# Designing a minibinder against the bifunctional protein PyrR

The target was the bifunctional protein PyrR from the Terrabacteria group, possibly a single domain of it.

Target sequence: MKEIMNSEQLSKTLKRMTHEIIERNQNLNDIVFVGILRKGFPLALMLKENLKRFADIDAPIYPLDIKAYRDDLKDKKEPVKQGIVVQDKIVILVDDVLYTGRSVRAAMDALSDHGRPKQVQLAIVIDRGHRELPIRADYVGKNIPTSRDEKVVIDMNLMSVFIEEANN

Starting minibinder sequence: MSKKKKKLKKYLKKFMKLMKKYKEKIKKNGGNSSDLDDIRSQLIREMIKLTKFLDSEETEFLVELYNKLIKENKEKQ

Modelled complex:
Amino acid sequence: MKEIMNSEQLSKTLKRMTHEIIERNQNLNDIVFVGILRKGFPLALMLKENLKRFADIDAPIYPLDIKAYRDDLKDKKEPVKQGIVVQDKIVILVDDVLYTGRSVRAAMDALSDHGRPKQVQLAIVIDRGHRELPIRADYVGKNIPTSRDEKVVIDMNLMSVFIEEANN
Amino acid sequence: MSKKKKKLKKYLKKFMKLMKKYKEKIKKNGGNSSDLDDIRSQLIREMIKLTKFLDSEETEFLVELYNKLIKENKEKQ
């Protein structure tokens, strides 16, 4: 197991990503954070808190369960209806790792059931490569090319990022 | 009781206490924004801790409670 970001580096990365969100959006009052469950949501909470600190904007936040929309599930469940308000908003969709892009596609399908946002932007802490869809993040924490037998893990207790070998 | 269940109960108790405190500050004719900002930041930190223990449905419920509270405050400002 190899550490690629400690907690200080991850914190600085999230702060930089927040500044980029501020720079790219003229109307910050239209921003809504949507964190992909499970690990995307606590990262979205951290970005929301940074936005409040840096720009005095208290953006709404929602978790997003994408299990019902995944194309690799054997038994799909009915979507859990929740009051996610996205109509005419700038949605910042947040996840921990971008791999094939299929989780992001599932998240976009899930979002479409809640309304028509003005815009959807994607924030990803680690882009590890191996995209299978034409999906790219608008905000990237770090680009870390990996082999297919490596796994990128964000440890939410340590607040650090590791690469694991498949046989570890 | 497992260590995980003990931590869950601790964090949830603190979250509910902060929710109550936030409501009380709103009742004092909106309170000042500095006090509300402090409590809101603590609520966010407790939610981050709670995400380790809650399933999707429980997380959605917790956030719904939080968002309703924040919406109530905006309507009074």
């Amino acid at each position: 197991m190899k550490e690629i970001m400690n907690s200080e580096q991850l914190s600085k990365t999230l702060k930089r990503m927040t500044h980029e969100i501020i720079e790219r959006n003229q109307n910050l009052n239209d921003i809504v954070f949507v964190g992909i469950l499970r690990k995307g949501f606590p990262l979205a909470l951290m970005l929301k808190e940074n936005l409040k600190r840096f720009a005095d904007i208290d953006a709404p936040i929602y978790p997003l369960d994408i299990k019902a929309y995944r194309d690799d599930l054997k038994d799909k469940k009915e979507p859990v209806k929740q009051g996610i308000v996205v109509q005419d908003k700038i949605v910042i969709l947040v996840d921990d790792v971008l791999y094939t892009g299929r989780s992001v596609r599932a998240a976009m399908d899930a979002l479409s059931d809640h309304g028509r946002p003005k815009q959807v932007q994607l924030a990803i802490v680690i882009d590890r490569g191996h995209r299978e869809l034409p999906i790219r993040a608008d905000y990237v924490g770090k680009n870390i090319p990996t082999s297919r037998d490596e796994k990128v893990v964000i440890d939410m207790n340590l607040m650090s990022v590791f690469i694991e070998e498949a046989n570890n | 009781m497992s260590k995980k269940k003990k931590k869950l109960k601790k964090y949830l108790k603190k979250f509910m206490k902060l929710m109550k405190k936030y409501k009380e500050k709103i009742k004092k004719n909106g309170g000042n924004s500095s006090d509300l900002d402090d409590i809101r930041s603590q609520l966010i930190r407790e939610m981050i801790k709670l995400t380790k223990f809650l399933d999707s449905e429980e997380t959605e419920f917790l956030v719904e409670l939080y968002n309703k509270l924040i919406k109530e405050n905006k309507e009074k400002q």

Every structure described here, and every gain, loss or lack of change, is a computed estimate rather than a measurement.

## Trial 1: p.Ser56His

The substitution p.Ser56His, in the binder's third helix, was computed to be unfavorable. Serine had rested against target Asp65, and histidine also reached target Leu37 and Gln82, hydrogen-bonding to the latter. However, binder Thr51 lost its backbone hydrogen bond to target Arg38, and binder Thr59 left target Leu37. The larger ring may have won its contacts at the expense of its neighbors. The starting sequence remained the working design.

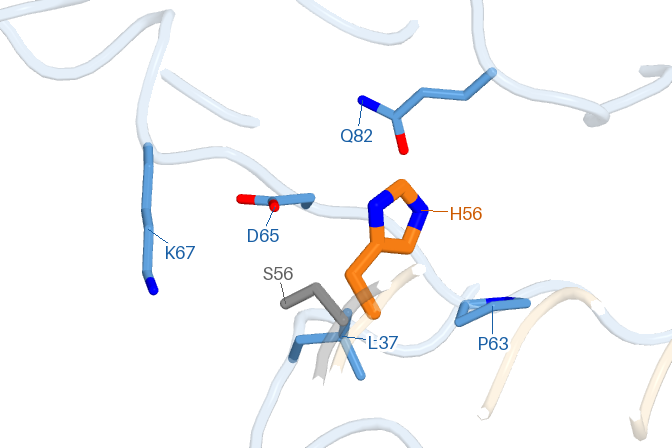
Close-up of p.Ser56His with target Leu37, Asp65 and Gln82, showing the old side chain in gray, the new one in orange and target residues in blue. The close-ups each come from a single predicted structure, whose polar contacts are dashed; some don't hold up in repeat predictions, and the text doesn't count them.

## Trial 2: p.Glu60Lys

Reversing a charge in the third helix with p.Glu60Lys was computed to be neutral. Lysine kept glutamate's contact with target Pro63 but exchanged a hydrogen bond to target Gln82 for a salt bridge with target Asp65. Elsewhere, binder Arg45 paired with target Glu49, while binder Ser41, Thr51 and Lys52 lost hydrogen bonds. Gains and losses apparently canceled, and the substitution was not kept.

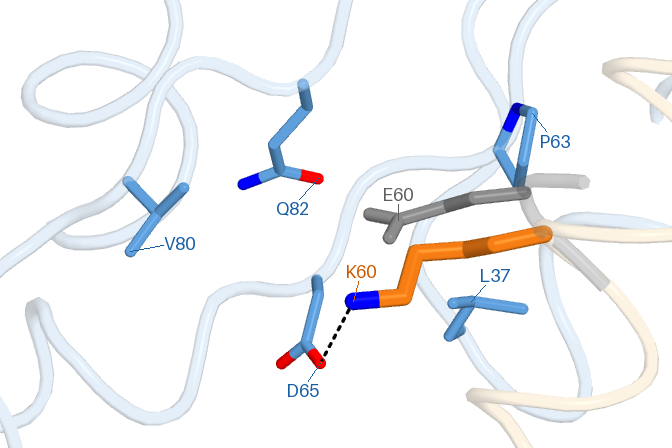
The substitution p.Glu60Lys beside target Pro63, Asp65 and Gln82.

## Trial 3: p.Val63Ala

For p.Val63Ala, also in the third helix, the computed effect was favorable. Valine had touched target Phe41 and Pro63, whereas alanine retained only Phe41. On either side, binder Ser56 gained a hydrogen bond to target Asp65, and binder Asn67 met target Pro60. A smaller side chain plausibly let the helix settle more comfortably against the target's strand. This variant became the working design.

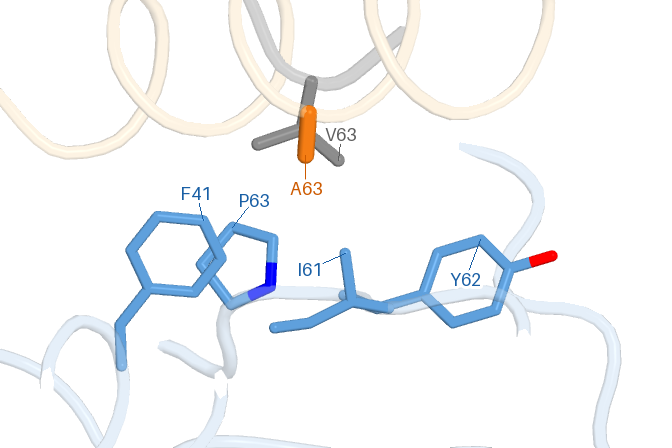
Binder p.Val63Ala with target Phe41, Ile61, Tyr62 and Pro63.

## Trial 4: p.Ser41Glu and p.Leu54Asp

Together, p.Ser41Glu and p.Leu54Asp were computed to be strongly unfavorable. Binder Ser41, in the second helix, had hydrogen-bonded to target Glu49 and Arg53, and Leu54, in the following loop, had bonded through its backbone to target Arg38. The variant could not be placed reliably on the target. Glutamate might have repelled Glu49, or aspartate might have disturbed the loop, but the effects could not be separated. Both were discarded.

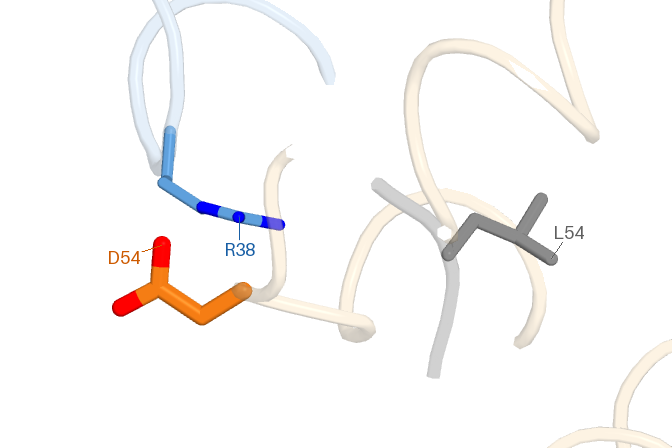
The substitution p.Leu54Asp near target Arg38, with the variant laid onto the earlier design's pose.

## Trial 5: p.Ala63Arg

On its own, p.Ala63Arg was computed to be highly unfavorable. Alanine had sat against target Phe41, and with arginine no dependable arrangement of the complex emerged. A long, charged side chain probably could not fit where even trimming valine had helped. The working design kept alanine.

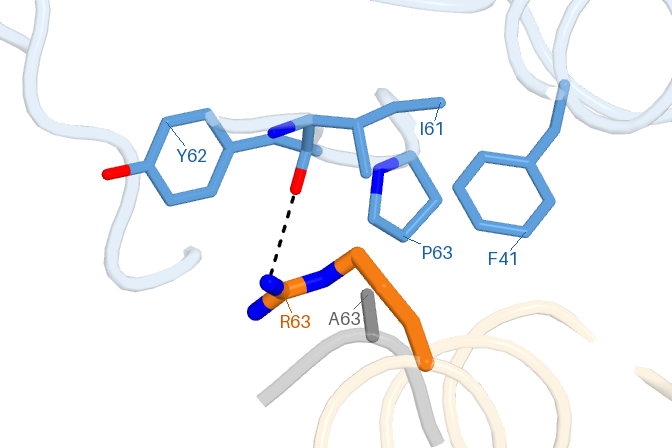
Binder p.Ala63Arg among target Phe41, Ile61, Tyr62 and Pro63.

## Trial 6: p.Glu60Pro and p.Asn67Asp

The pair p.Glu60Pro and p.Asn67Asp had a strongly unfavorable computed effect. Binder Glu60 had lain against target Pro63 and Gln82, while Asn67 had touched target Pro60 and hydrogen-bonded to the backbone of target Ile61. The binder now adopted another pose, in which neither new residue held a lasting contact. Proline can distort a helix, and aspartate lacks asparagine's hydrogen-bond donor, so either could have been responsible. Neither was retained.

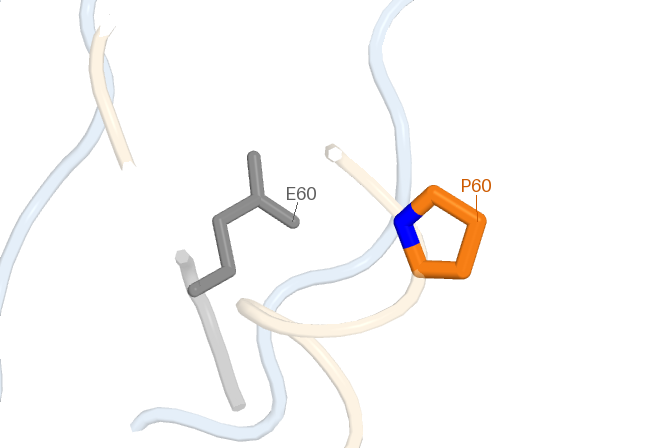
Close-up of p.Glu60Pro, with the old binder laid onto the new pose and no target residue near enough to draw.

## Trial 7: p.Asp55Glu and p.Ala63Leu

Combining p.Asp55Glu with p.Ala63Leu was computed to be very unfavorable. The binder's loop residue Asp55 had only grazed target Arg38, and Ala63 had contacted target Phe41. The variant's position on the target was too uncertain to interpret. Leucine suits an aromatic neighbor chemically, but its bulk may have been excessive here, although this pairing did not isolate it. The working design was unchanged.

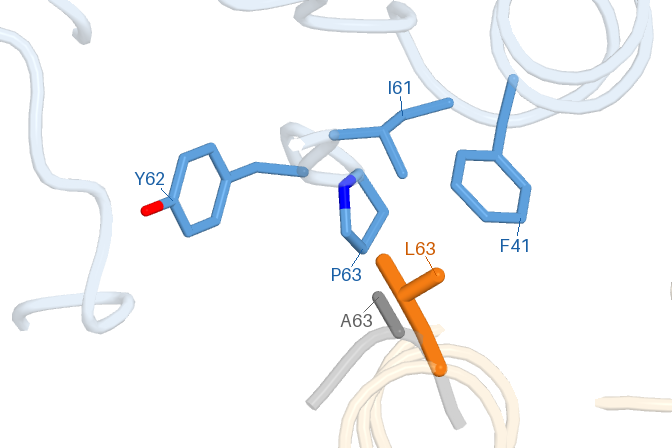
The substitution p.Ala63Leu with target Phe41, Ile61, Tyr62 and Pro63.

## Trial 8: p.Thr51Val and p.Ala63His

A large unfavorable change was computed for p.Thr51Val with p.Ala63His. Binder Thr51 and Ala63 had approached target Phe41 from the second and third helices, respectively, and after substitution no trustworthy pose was found. Valine preserved threonine's shape but removed its hydroxyl, while histidine added a whole ring. Crowding at position 63 would fit the earlier trials, though a cost from valine could not be excluded. Both were dropped.

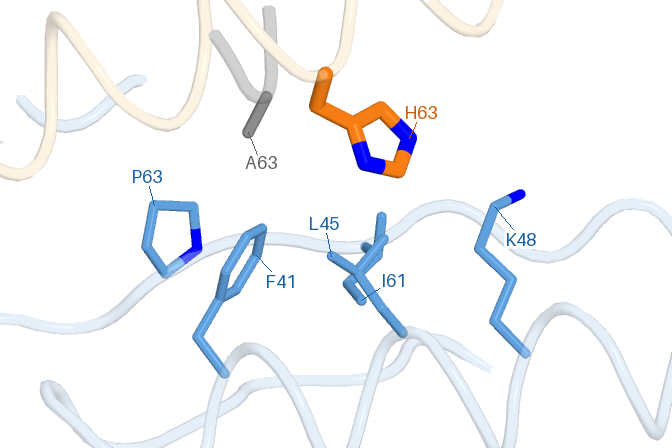
Binder p.Ala63His with target Phe41, Leu45, Lys48, Ile61 and Pro63.

## Trial 9: p.Thr59Leu

The third-helix substitution p.Thr59Leu was computed to be favorable. Like threonine, leucine contacted target Phe41 and Pro63, but its larger, wholly nonpolar side chain probably covered those rings better. Binder Ile44 also gained contact with target Lys48, and binder Thr51 with target Pro42, while binder Ala63 drew away from Phe41. Leu59 joined Ala63 in the working design.

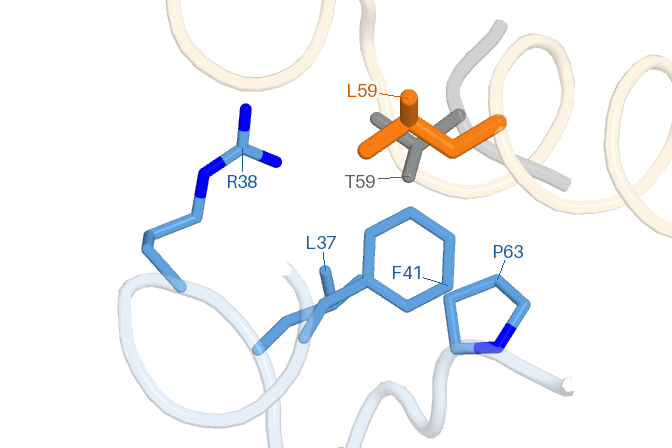
Binder p.Thr59Leu beside target Leu37, Arg38, Phe41 and Pro63.

## Trial 10: p.Arg40Lys and p.Tyr66Val

Introducing p.Arg40Lys and p.Tyr66Val was computed to be unfavorable. At binder position 40, lysine preserved the salt bridge with target Asp58 but no longer lay against target Lys52. Binder Tyr66 had leaned on target Lys48 and hydrogen-bonded to both Lys48 and Asp58, whereas valine made no persistent contact. Losing tyrosine's reach and hydroxyl seemed the likelier cost, but it was not tested alone. The pair was set aside.

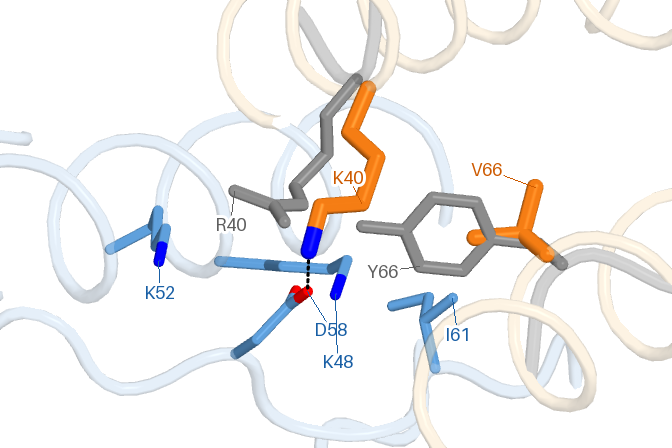
The substitutions p.Arg40Lys and p.Tyr66Val with target Lys48, Lys52, Asp58 and Ile61.

## Trial 11: p.Ser41Ala and p.Ala63Asp

With p.Ser41Ala and p.Ala63Asp, the computed result was strongly unfavorable. Binder position 41 lost its hydrogen bond to target Glu49. Binder Asp63 formed a salt bridge with target Lys48 and pressed against target Ile61, which alanine had only brushed. The pose shifted, separating binder Arg40 from target Asp58 and binder Ile44 from target Leu45. The new salt bridge apparently did not compensate for this rearrangement, and neither substitution was kept.

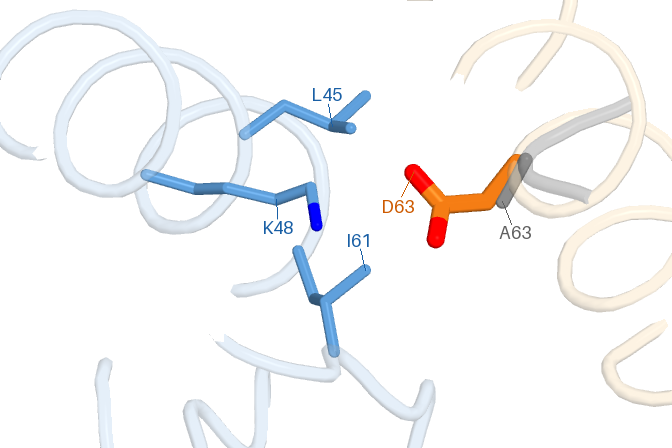
Binder p.Ala63Asp near target Leu45, Lys48 and Ile61, with the old binder laid onto the new pose.

## Trial 12: p.Leu54Trp and p.Tyr66Gln

The substitutions p.Leu54Trp and p.Tyr66Gln were jointly computed to be highly unfavorable. Binder Leu54 had offered its backbone to target Arg38, and Tyr66 had linked target Lys48 and Asp58. No convincing complex was predicted for the variant. Tryptophan may have crowded the loop, or glutamine may have been a poor replacement for the aromatic ring. The working design retained leucine and tyrosine.

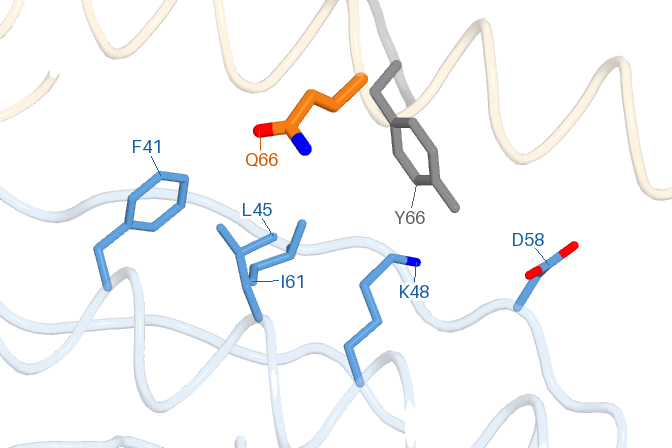
The substitution p.Tyr66Gln with target Leu45, Lys48, Asp58 and Ile61.

## Trial 13: p.Ala63Gln

Tested alone, p.Ala63Gln was computed to be strongly unfavorable. Alanine had lightly touched target Ile61 and Pro63. Glutamine lay more firmly against Ile61, and binder Arg40 gained a salt bridge with target Glu49. These contacts did not explain the loss. Still, glutamine carries no charge, so the result supported size as a constraint at this position. Alanine stayed.

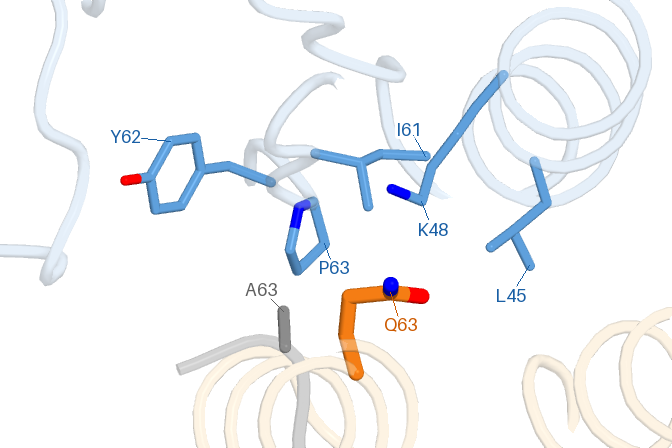
Binder p.Ala63Gln with target Leu45, Lys48, Ile61 and Pro63.

## Trial 14: p.Glu72Leu

The computed effect of p.Glu72Leu, late in the third helix, was neutral. Neither glutamate nor leucine engaged the target consistently, which probably explained the tolerance. A salt bridge appeared between binder Arg40 and target Glu49 without evident benefit, and the substitution was not adopted.

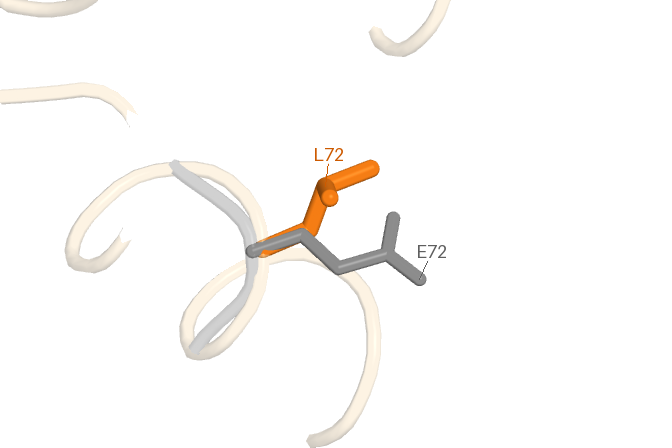
Close-up of p.Glu72Leu, with no target residue near enough to draw.

## Trial 15: p.Asp55Glu and p.Glu60Asp

Making p.Asp55Glu and p.Glu60Asp together was computed to change little. Binder position 55 still only skimmed target Arg38. Binder Asp60 gave up target Pro63, stayed against Gln82 and hydrogen-bonded to the backbone of Gly83. Both substitutions preserved charge, and neither was carried forward. Tolerance of Glu55 here made Leu63 the more likely cause of the loss in trial 7.

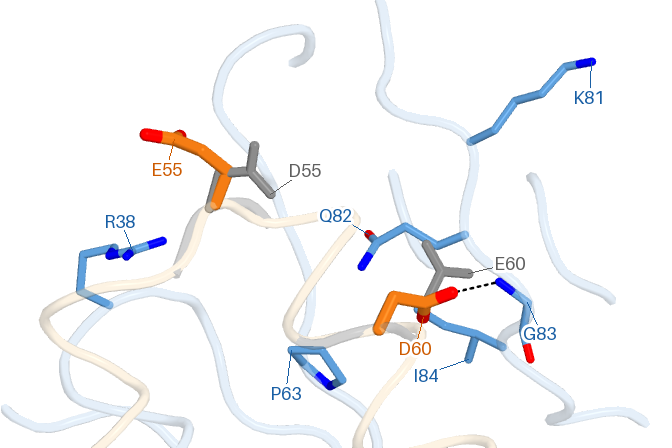
The substitutions p.Glu60Asp and p.Asp55Glu with target Arg38, Pro63, Gln82 and Gly83.

## Trial 16: p.Ser33Lys and p.Asp37Asn

In the second helix, p.Ser33Lys with p.Asp37Asn was computed to be favorable. Binder position 33 had no stable target partner before or after. Binder Asp37 had scarcely reached target Lys52, whereas asparagine hydrogen-bonded to it through both side chain and backbone. Binder Ser41 switched from target Glu49 to Lys52, and binder Arg45 formed a salt bridge with Glu49. The neutral amide may also have avoided repulsion from nearby target Asp56, but neither substitution was tested alone. Both entered the working design.

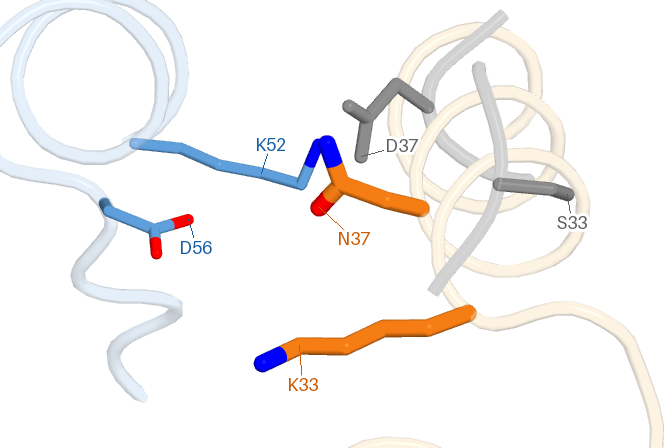
The substitutions p.Asp37Asn and p.Ser33Lys with target Lys52 and Asp56.

## The final design

The best design carried p.Ser33Lys, p.Asp37Asn, p.Thr59Leu and p.Val63Ala. It was computed to be far more favorable than the start, with a confidently predicted interface.

Final sequence: MSKKKKKLKKYLKKFMKLMKKYKEKIKKNGGNKSDLNDIRSQLIREMIKLTKFLDSEELEFLAELYNKLIKENKEKQ

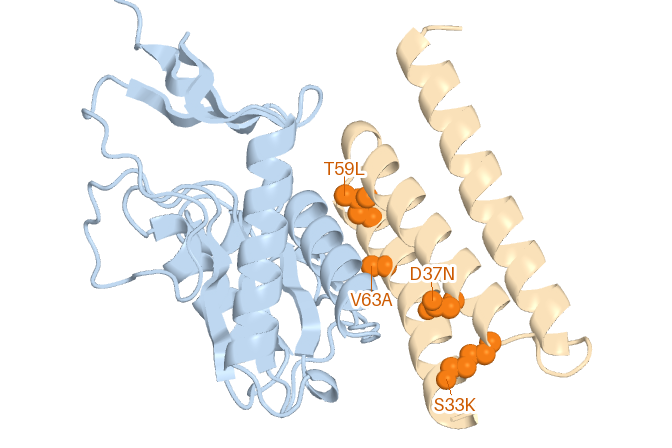
The final complex, with the target in pale blue, the binder in pale orange and side chains that differ from the start as orange spheres.

## What the target wants from a binder

The predictions favored nonpolar cover over the target's helical patch of Phe41, Pro42, Leu45 and Met46, supplied by binder Met47, Ile48, Thr51 and Leu59, with Ile44 alongside. Leucine was preferred to threonine at position 59. Position 63, facing target Ile61, fared best with alanine, the smallest residue tried.

Around this core, the favored design used polar partners. Binder Asn37 and Ser41 hydrogen-bonded to target Lys52, Arg45 paired with target Glu49, and Arg40 and Tyr66 engaged target Asp58. Binder Asn67 bonded to the backbone of target Ile61, and the backbones of binder Thr51 and Leu54 held target Arg38. Evidence for these residues came from paired substitutions or modelled contacts, so their individual importance remained uncertain. Position 72 tolerated leucine, and position 60 accepted either charge.

Above all, the predictions argued against bulk or charge at binder position 63. They also disfavored histidine at 56 and, less certainly, proline at 60 or replacement of Ser41, Leu54, Tyr66 or Asn67. Extra contacts were not necessarily gains, particularly when they came with a disturbed fit elsewhere.